Mutations in a nanobody against anthranilate phosphoribosyltransferase

The target is anthranilate phosphoribosyltransferase from Betaproteobacteria, possibly a single domain of it.

Target sequence: MNDKTVKDAFMEVVVNQLETGDPPETKATLERLMAAGHSNSEAMQLIAAVARNEMQAMLSMGRAFDNARYAKLLAKLPQLD

Starting nanobody, numbered sequentially along the chain: QVQLQESGGGLVQAGGSLRLSCAASAAIVRNYVMGWYRQAPGKERAAAAAATTSGAILAADSVKGRFTISRDNAKNTVYLQMNSLKPEDTAVYYCAASGWSPEEGNYWGQGTQVTVSS

In silico complex, binder last:
């Protein structure tokens, strides 16, 4: 499992979220970022980075995935920290 | 409403392998973050591995290269393949499922014991 393969898989996570509408914050965030001037690709990559970071935090901290935190971090994009 | 049931635990010698299964009572594996956690005696529960809805696999450093999570969406089942087992892998292993939104909640299995003898 390499970084490029993991990056591609997290882009697909975002696609799946948009297709299912779950969470609804993903579509709202994508639309907001594009309205602010980001390309679709840039906005998708930002959301994927949040998803990847939150799953890595789940593993590092030994906690269940924090879906409330995920939604809050999406609202802060394009700020990633 | 959603139940997770682990199976496949047991006693194994160091260097051996086990495959754990986690069967879900509803079709959630495709849409949920699935994870395996473990709790050794006297320690806090720690994550071992997680899989995304798209099949990306993340593993804790302590098990990287030895443990692999996979899933079968048709069976609503997640697997943990554990290879090159060590005595320090002895723990109760729990399956967990988390939705991407707070409204979907988090679900945990009852756990399955894995014991690795030296």
């Amino acid at each position: 499992m390499n970084d490029k393969t993991v990056k591609d898989a997290f882009m697909e996570v975002v696609v799946n979220q948009l297709e299912t509408g779950d969470p609804p914050e993903t579509k709202a965030t994508l639309e907001r970022l594009m309205a602010a001037g980001h390309s679709n690709s840039e906005a998708m990559q930002l959301i994927a980075a949040v998803a990847r970071n939150e799953m890595q935090a789940m593993l590092s901290m030994g906690r269940a995935f924090d879906n409330a935190r995920y939604a809050k971090l999406l609202a802060k994009l394009p700020q990633l920290d | 409403q959603v139940q997770l049931q682990e199976s496949g635990g047991g006693l194994v010698q160091a260097g051996g392998s086990l495959r754990l299964s986690c069967a879900a009572s509803a079709a959630i594996v495709r849409n949920y973050v699935m994870g395996w956690y473990r709790q050794a005696p006297g320690k806090e529960r720690a994550a071992a591995a997680a899989a995304t809805t798209s099949g990306a696999i993340l593993a804790a450093d302590s098990v990287k290269g030895r443990f692999t999570i996979s899933r079968d969406n048709a069976k609503n089942t997640v697997y943990l393949q554990m290879n090159s087992l060590k005595p320090e892998d002895t723990a109760v292993y729990y399956c967990a499922a988390s939705g991407w939104s707070p409204e979907e909640g988090n679900y945990w299995g009852q756990g399955t014991q894995v014991t690795v003898s030296s």

All structures and binding outcomes here are computational predictions, and none has been measured.

1. The first variant carries p.Gly99Trp in CDR3 of the starting design, which serves as the parent. Gly99 hydrogen-bonds through its backbone to target Asn67. Predicted binding is essentially unchanged, and the parent is retained. Trp99 keeps the backbone bond but adds no contact of its own. Elsewhere, binder Asn31 meets target Asn16 and binder Thr52 leaves target Phe10, while binder Glu104 moves away from target Asp22 and forms a backbone bond to Asn67. The position appears to have room for a large ring without profiting from it.

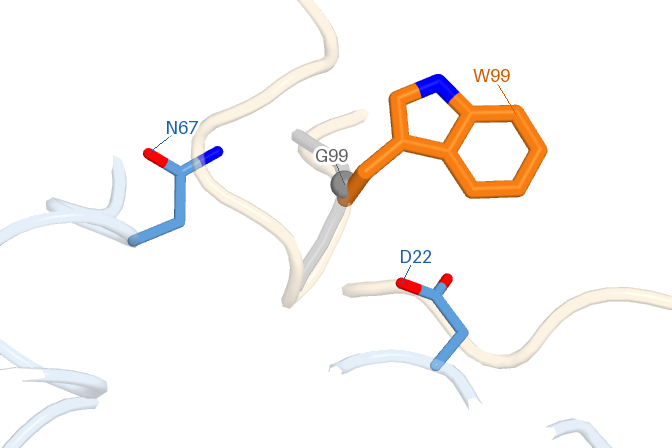
Close-up of p.Gly99Trp with target Asp22 and Asn67, showing the old residue in gray, the new side chain in orange and target residues in blue. Here and below, any dashes link polar atoms that lie close in one sampled model; the text follows the consensus of the predictions, so the two can differ.

2. The mutation p.Trp100Asp replaces a CDR3 residue that lies against target Val13, Gln17, Pro23, Ala51, Phe65 and Tyr70. The variant is a far poorer predicted binder and is discarded. No reliable placement on the target emerges, so its contacts cannot be assigned. A short, charged side chain probably cannot fill the largely hydrophobic site occupied by the indole ring, and burying it would mean stripping away its water.

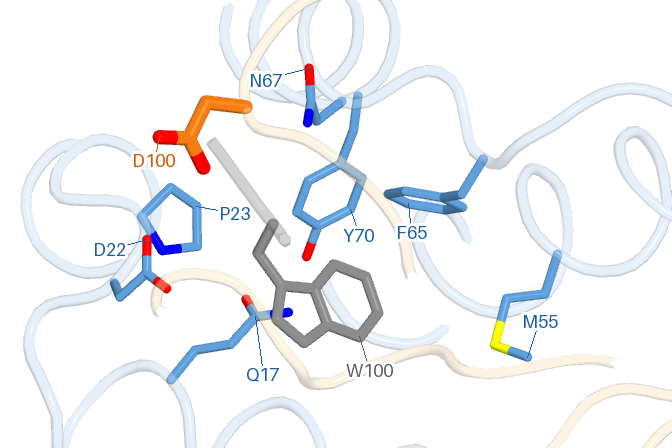
The p.Trp100Asp variant laid onto the parent's pose, with target residues including Gln17, Pro23, Phe65 and Tyr70.

3. In CDR1, p.Gly35Asn adds a side chain where glycine only grazes target Met58. The variant is predicted to bind about as well as the parent, which stays. Asn35 rests against Met58, binder Ala50 reaches target Leu59, and binder Asn31 hydrogen-bonds to the backbone of target Asp22. Binder Val33, however, loses target Phe65, so the gains and the loss may cancel.

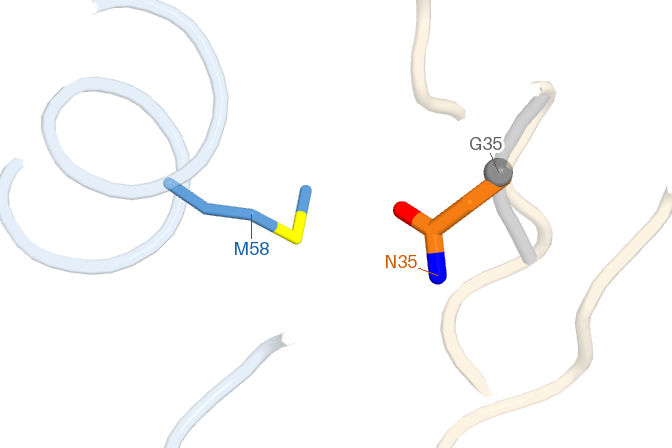
Close-up of p.Gly35Asn with target Met58.

4. With p.Gly99Asp, an acid replaces the CDR3 glycine whose backbone bonds to target Asn67. The mutation is predicted to impair binding and is dropped. The arrangement of the resulting complex is uncertain. Since tryptophan fits here, size is an unlikely cause, and repulsion between the new carboxylate and nearby target Asp22 is more plausible.

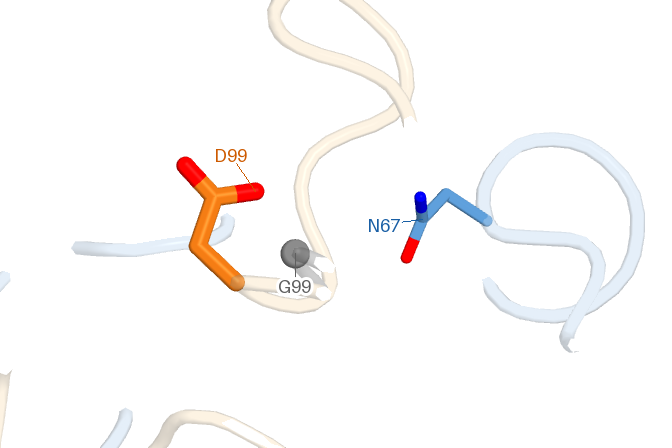
Close-up of p.Gly99Asp with target Asn67.

5. The mutation p.Trp100Arg puts a long, basic side chain in place of the ring that contacts target Val13, Pro23, Phe65, Tyr70 and their neighbors. This variant is predicted to bind far worse and is not kept. As with aspartate, no dependable binding geometry is found. Neither charge substitutes for tryptophan, which suggests that the site depends on a broad, nonpolar surface.

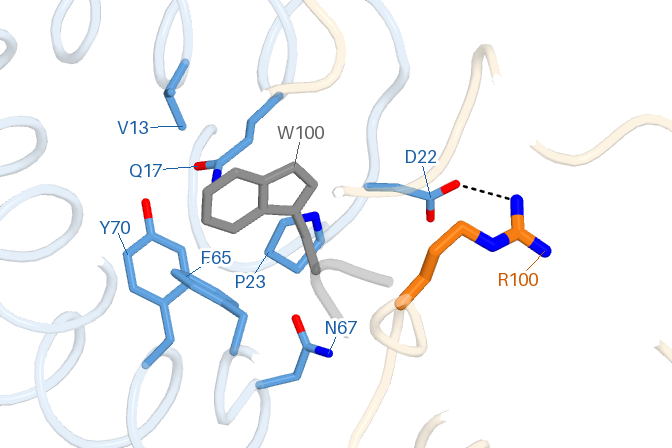
Close-up of p.Trp100Arg with target residues including Val13, Asp22, Phe65 and Tyr70.

6. In p.Ser98Ala, a CDR3 serine in marginal contact with target Ala64 and Phe65 loses its hydroxyl group. Predicted binding holds level, and the parent stands. Ala98 sits against Phe65, and binder Thr53 gains a hydrogen bond to target Asn16. The hydroxyl seems dispensable, and the methyl group is probably too small to bury much more of the aromatic ring.

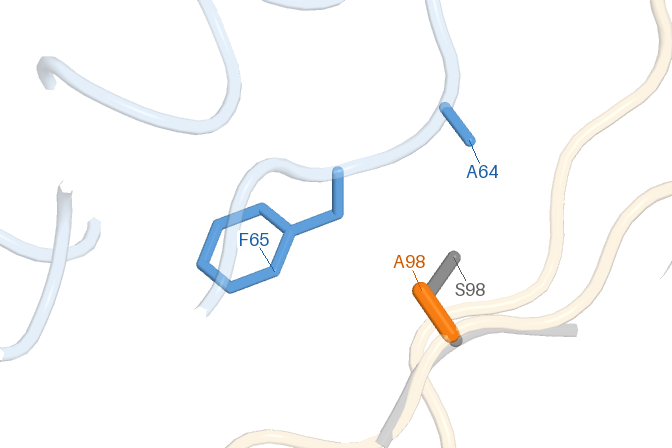
Close-up of p.Ser98Ala with target Ala64 and Phe65.

7. The mutation p.Gly99Gln introduces a neutral, polar side chain at the glycine that bonds to target Asn67. The variant is neither a better nor a poorer predicted binder and is set aside. Gln99 lacks the backbone bond and only brushes target Asp22, Phe65 and Asn67. Binder Arg30 gains a salt bridge with target Glu19, and binder Asn31 bonds to target Thr20 and the Asp22 backbone. Binder Val33 and Thr52 lose target Phe65 and Phe10, respectively, and binder Glu104 draws away from Asp22. Tolerance of an uncharged amide supports charge as the likely problem with Asp99.

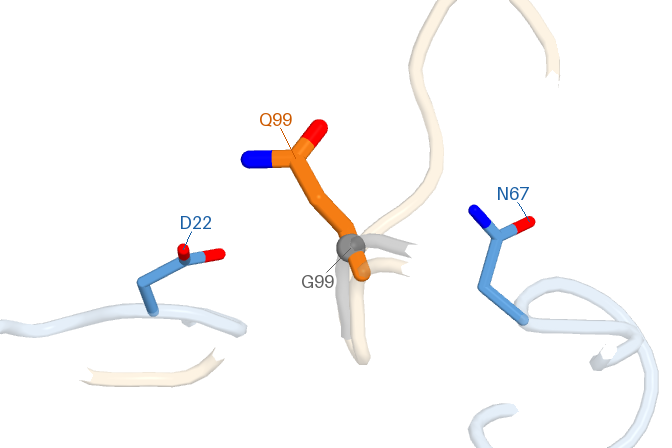
Close-up of p.Gly99Gln with target Asp22 and Asn67.

8. In CDR2, p.Ile57Gln replaces a hydrophobic residue that has only a glancing contact with target Met1. The variant is a better predicted binder and becomes the parent. Gln57 has no persistent partner on the target. Binder Asn31 gains a bond to the backbone of target Asp22 and binder Trp100 reaches target Met55, while binder Thr52 loses target Phe10. A polar residue may suit this apparently exposed position, but the contacts do not clearly explain the gain.

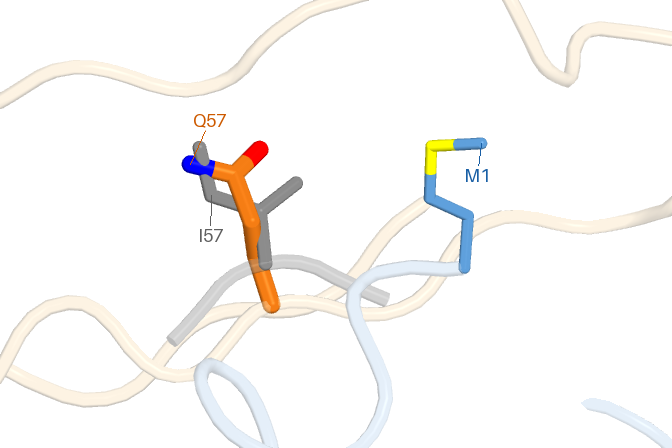
Close-up of p.Ile57Gln with target Met1.

9. On the Gln57 parent, p.Ser101Ala removes a CDR3 hydroxyl that hydrogen-bonds to target Asp22. The serine also lies against target Pro23 and bonds through its backbone to target Asn67. The mutation has little effect on predicted binding and is not adopted. Ala101 retains the Pro23 and Asn67 interactions but loses the Asp22 bond, and the contacts that binder Asn31 and Trp100 gained in variant 8 disappear. The hydroxyl bond probably contributes little, perhaps because water can satisfy the same groups.

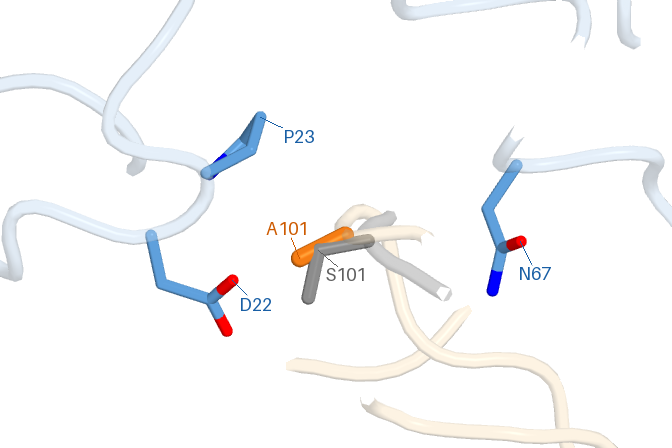
Close-up of p.Ser101Ala with target Asp22, Pro23 and Asn67.

10. The mutation p.Gly99Arg places a positive charge on the CDR3 residue whose backbone bonds to target Asn67. Predicted binding is comparable to that of the parent, which is kept. Arg99 preserves that bond and forms a salt bridge with target Asp22, and binder Glu104 no longer lies close to that acid. In the framework, Tyr37 trades target Arg63 for Ala64 and the Phe65 backbone, and Ala47 meets target Met58. The salt bridge may barely repay the cost of desolvating and ordering a flexible side chain.

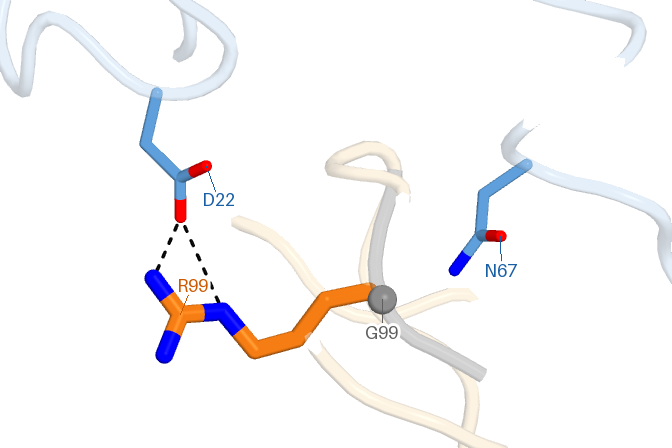
Close-up of p.Gly99Arg with target Asp22 and Asn67.

11. Further along CDR3, p.Gly105Asp alters a residue that only skims target Asn67. The variant is predicted to bind much as the parent does and is not carried forward. Asp105 makes no lasting target contact, while binder Trp100 loses target Met55 and binder Ser101 loses its bond to target Asp22. An acid is probably tolerated here, unlike at position 99, because it stays clear of the target.

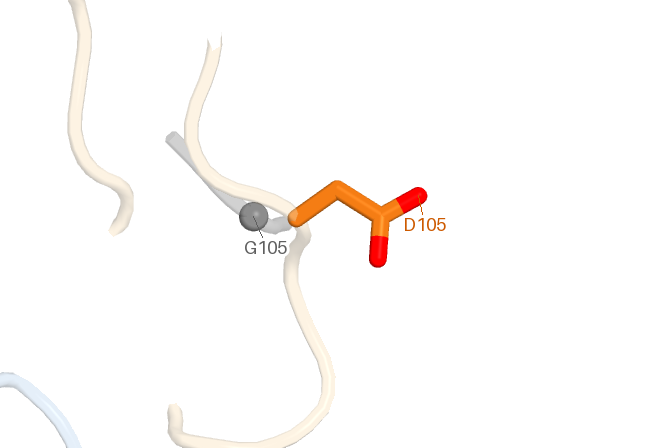
Close-up of p.Gly105Asp, with no target residue near enough to be drawn.

12. The mutation p.Ala50Trp greatly enlarges a CDR2 residue that rests on target Met58. The variant is a poorer predicted binder, so alanine stays. Trp50 contacts both Met58 and Leu59 of the target, and binder Trp100 and Ser101 gain interactions with target Asp22. However, binder Val33 loses target Phe65, and binder Asn31 loses its bond to the Asp22 backbone. The ring may be too bulky to lie against this helix without disturbing the surrounding fit.

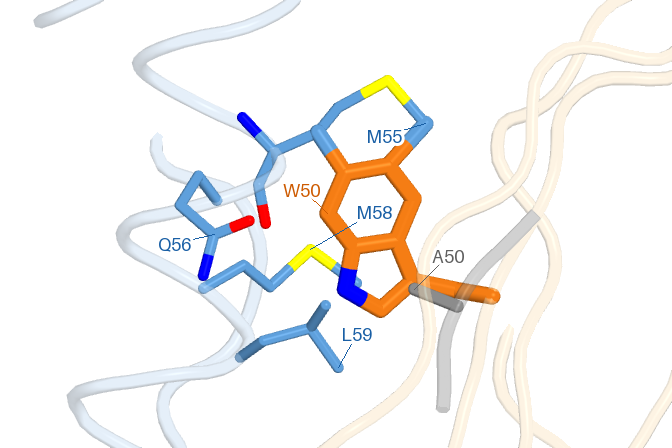
Close-up of p.Ala50Trp with target Met55, Gln56, Met58 and Leu59.

13. In CDR1, p.Val33Pro changes a residue that nestles against target Met55, Met58 and Phe65. The mutation is predicted to impair binding severely and is rejected. The variant cannot be positioned on the target with confidence. Although proline is also nonpolar, it restricts the backbone and lacks an amide hydrogen, so it may distort the segment that faces this hydrophobic patch.

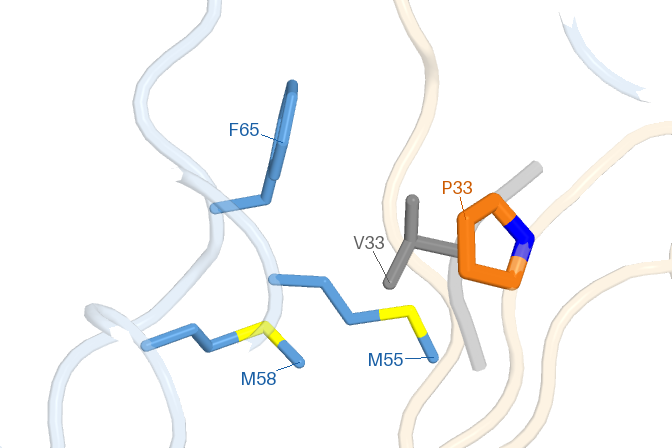
Close-up of p.Val33Pro with target Met55, Met58 and Phe65.

14. The mutation p.Glu104Ser replaces a CDR3 carboxylate that sits near the like charge of target Asp22. This variant is predicted to bind better and takes over as the parent, now with Gln57 and Ser104. The serine hydrogen-bonds to Asp22, and other contacts are unchanged. Exchanging a repulsion for a hydrogen bond is the likely cause. Distance alone may not suffice, since Glu104 also moves away from Asp22 in variants 1, 7 and 10 without benefit.

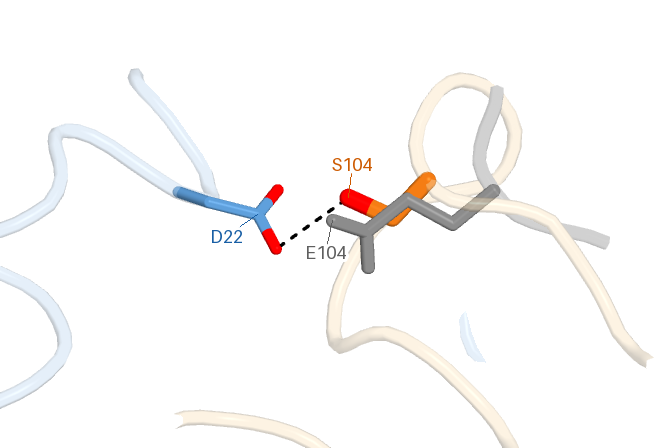
Close-up of p.Glu104Ser with target Asp22.

15. With p.Ala51Arg, a long, charged side chain replaces a binder CDR2 alanine that scarcely reaches target Met55. Predicted binding shows no appreciable change, and the parent remains. Arg51 has the same faint contact, and binder Arg30 loses a salt bridge with target Glu19. The new side chain probably points away from the target.

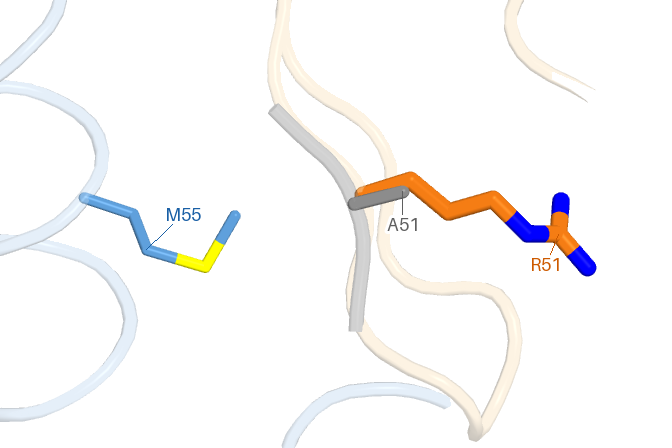
Close-up of p.Ala51Arg with target Met55.

16. The mutation p.Ser54Pro alters a CDR2 residue that, in the current parent, lies against target Glu12. It is predicted to improve binding and joins Gln57 and Ser104 in a new parent. Pro54 contacts both Glu12 and Asn16, a turn apart on a target helix. In the framework, Ala48 settles against target Met58 and Leu59 and forms a backbone-to-backbone hydrogen bond with target Gly62, while Ala47 leaves Leu59. Binder Arg30 gives up its interactions with target Asn16 and Glu19. Proline may stiffen the loop in a shape that suits the helix, although the framework shift could also contribute.

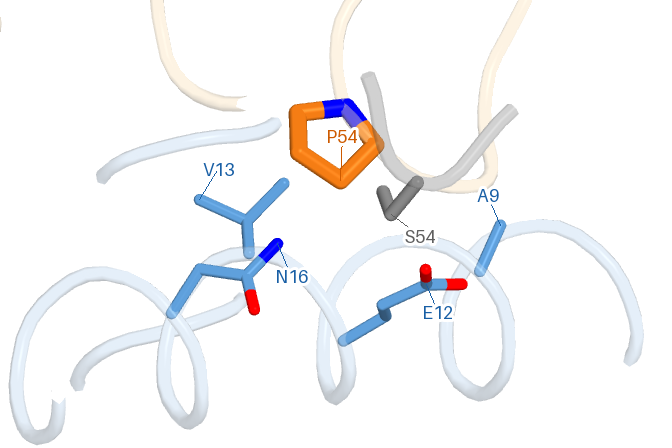
Close-up of p.Ser54Pro with target Ala9, Glu12, Val13 and Asn16.

17. In CDR2, p.Leu58Val shortens a side chain that lies against target Met55 and Leu59. The variant is a much poorer predicted binder, and leucine is retained. Val58 still touches both residues and adds target Gln56, while binder Ala47, Ala50 and Thr52 gain contacts along the same helix. Binder Ala48, however, loses target Met58 and Leu59 and its backbone bond to Gly62. The shorter, beta-branched side chain probably forces a different seating on the helix, which the added contacts do not make up for.

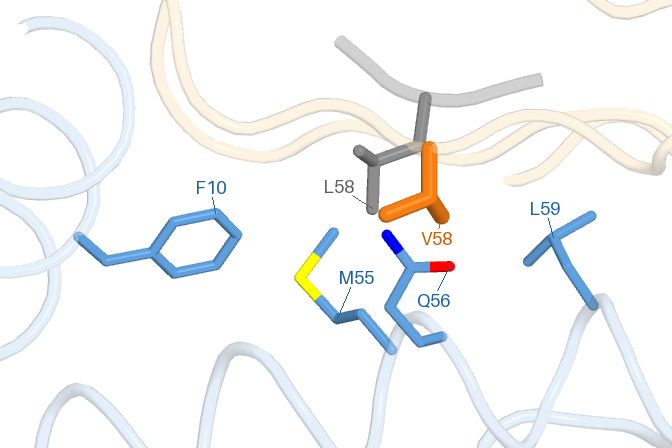
Close-up of p.Leu58Val with target Phe10, Met55, Gln56 and Leu59.

The best design overall is variant 16, which carries p.Ser54Pro+p.Ile57Gln+p.Glu104Ser. It is a far better predicted binder than the starting nanobody, and its interface is modelled with confidence.

Final sequence: QVQLQESGGGLVQAGGSLRLSCAASAAIVRNYVMGWYRQAPGKERAAAAAATTPGAQLAADSVKGRFTISRDNAKNTVYLQMNSLKPEDTAVYYCAASGWSPESGNYWGQGTQVTVSS

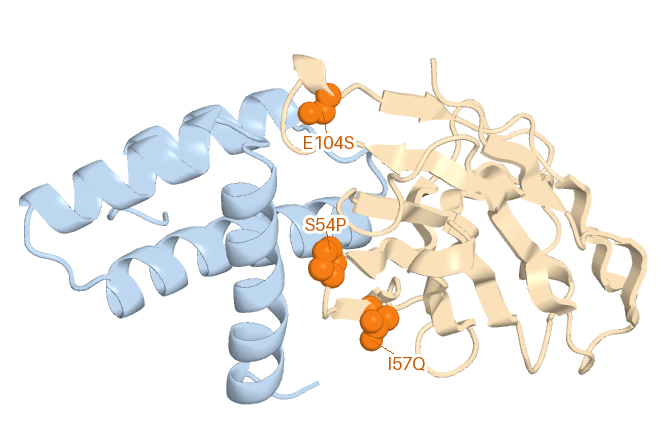
The whole final complex, with the target in pale blue, the binder in pale orange and the side chains that differ from the start as orange spheres.

Against this target, the predictions favor a closely fitted nonpolar core. Binder Trp100 supplies a large aromatic ring to the site formed by target Val13, Gln17, Pro23, Ala51, Phe65 and Tyr70. Binder Val33 and Leu58 cover the patch of target Met55, Met58, Leu59 and Phe65, supported by framework Tyr37 and Ala48. Charged residues at binder position 100, proline at 33, valine at 58 and a bulky ring at 50 are all predicted to weaken binding.

Around that core, the predictions favor proline at binder position 54 against target Glu12 and Asn16, polar glutamine at 57, and a small, neutral hydrogen-bond donor at 104 facing target Asp22. Acids at binder positions 99 and 104, both near Asp22, are best avoided, although a positive charge at 99 brings no predicted gain. Binder positions 35, 51, 98, 101 and 105 tolerate the substitutions tried, and an added contact or salt bridge does not by itself make a better predicted binder.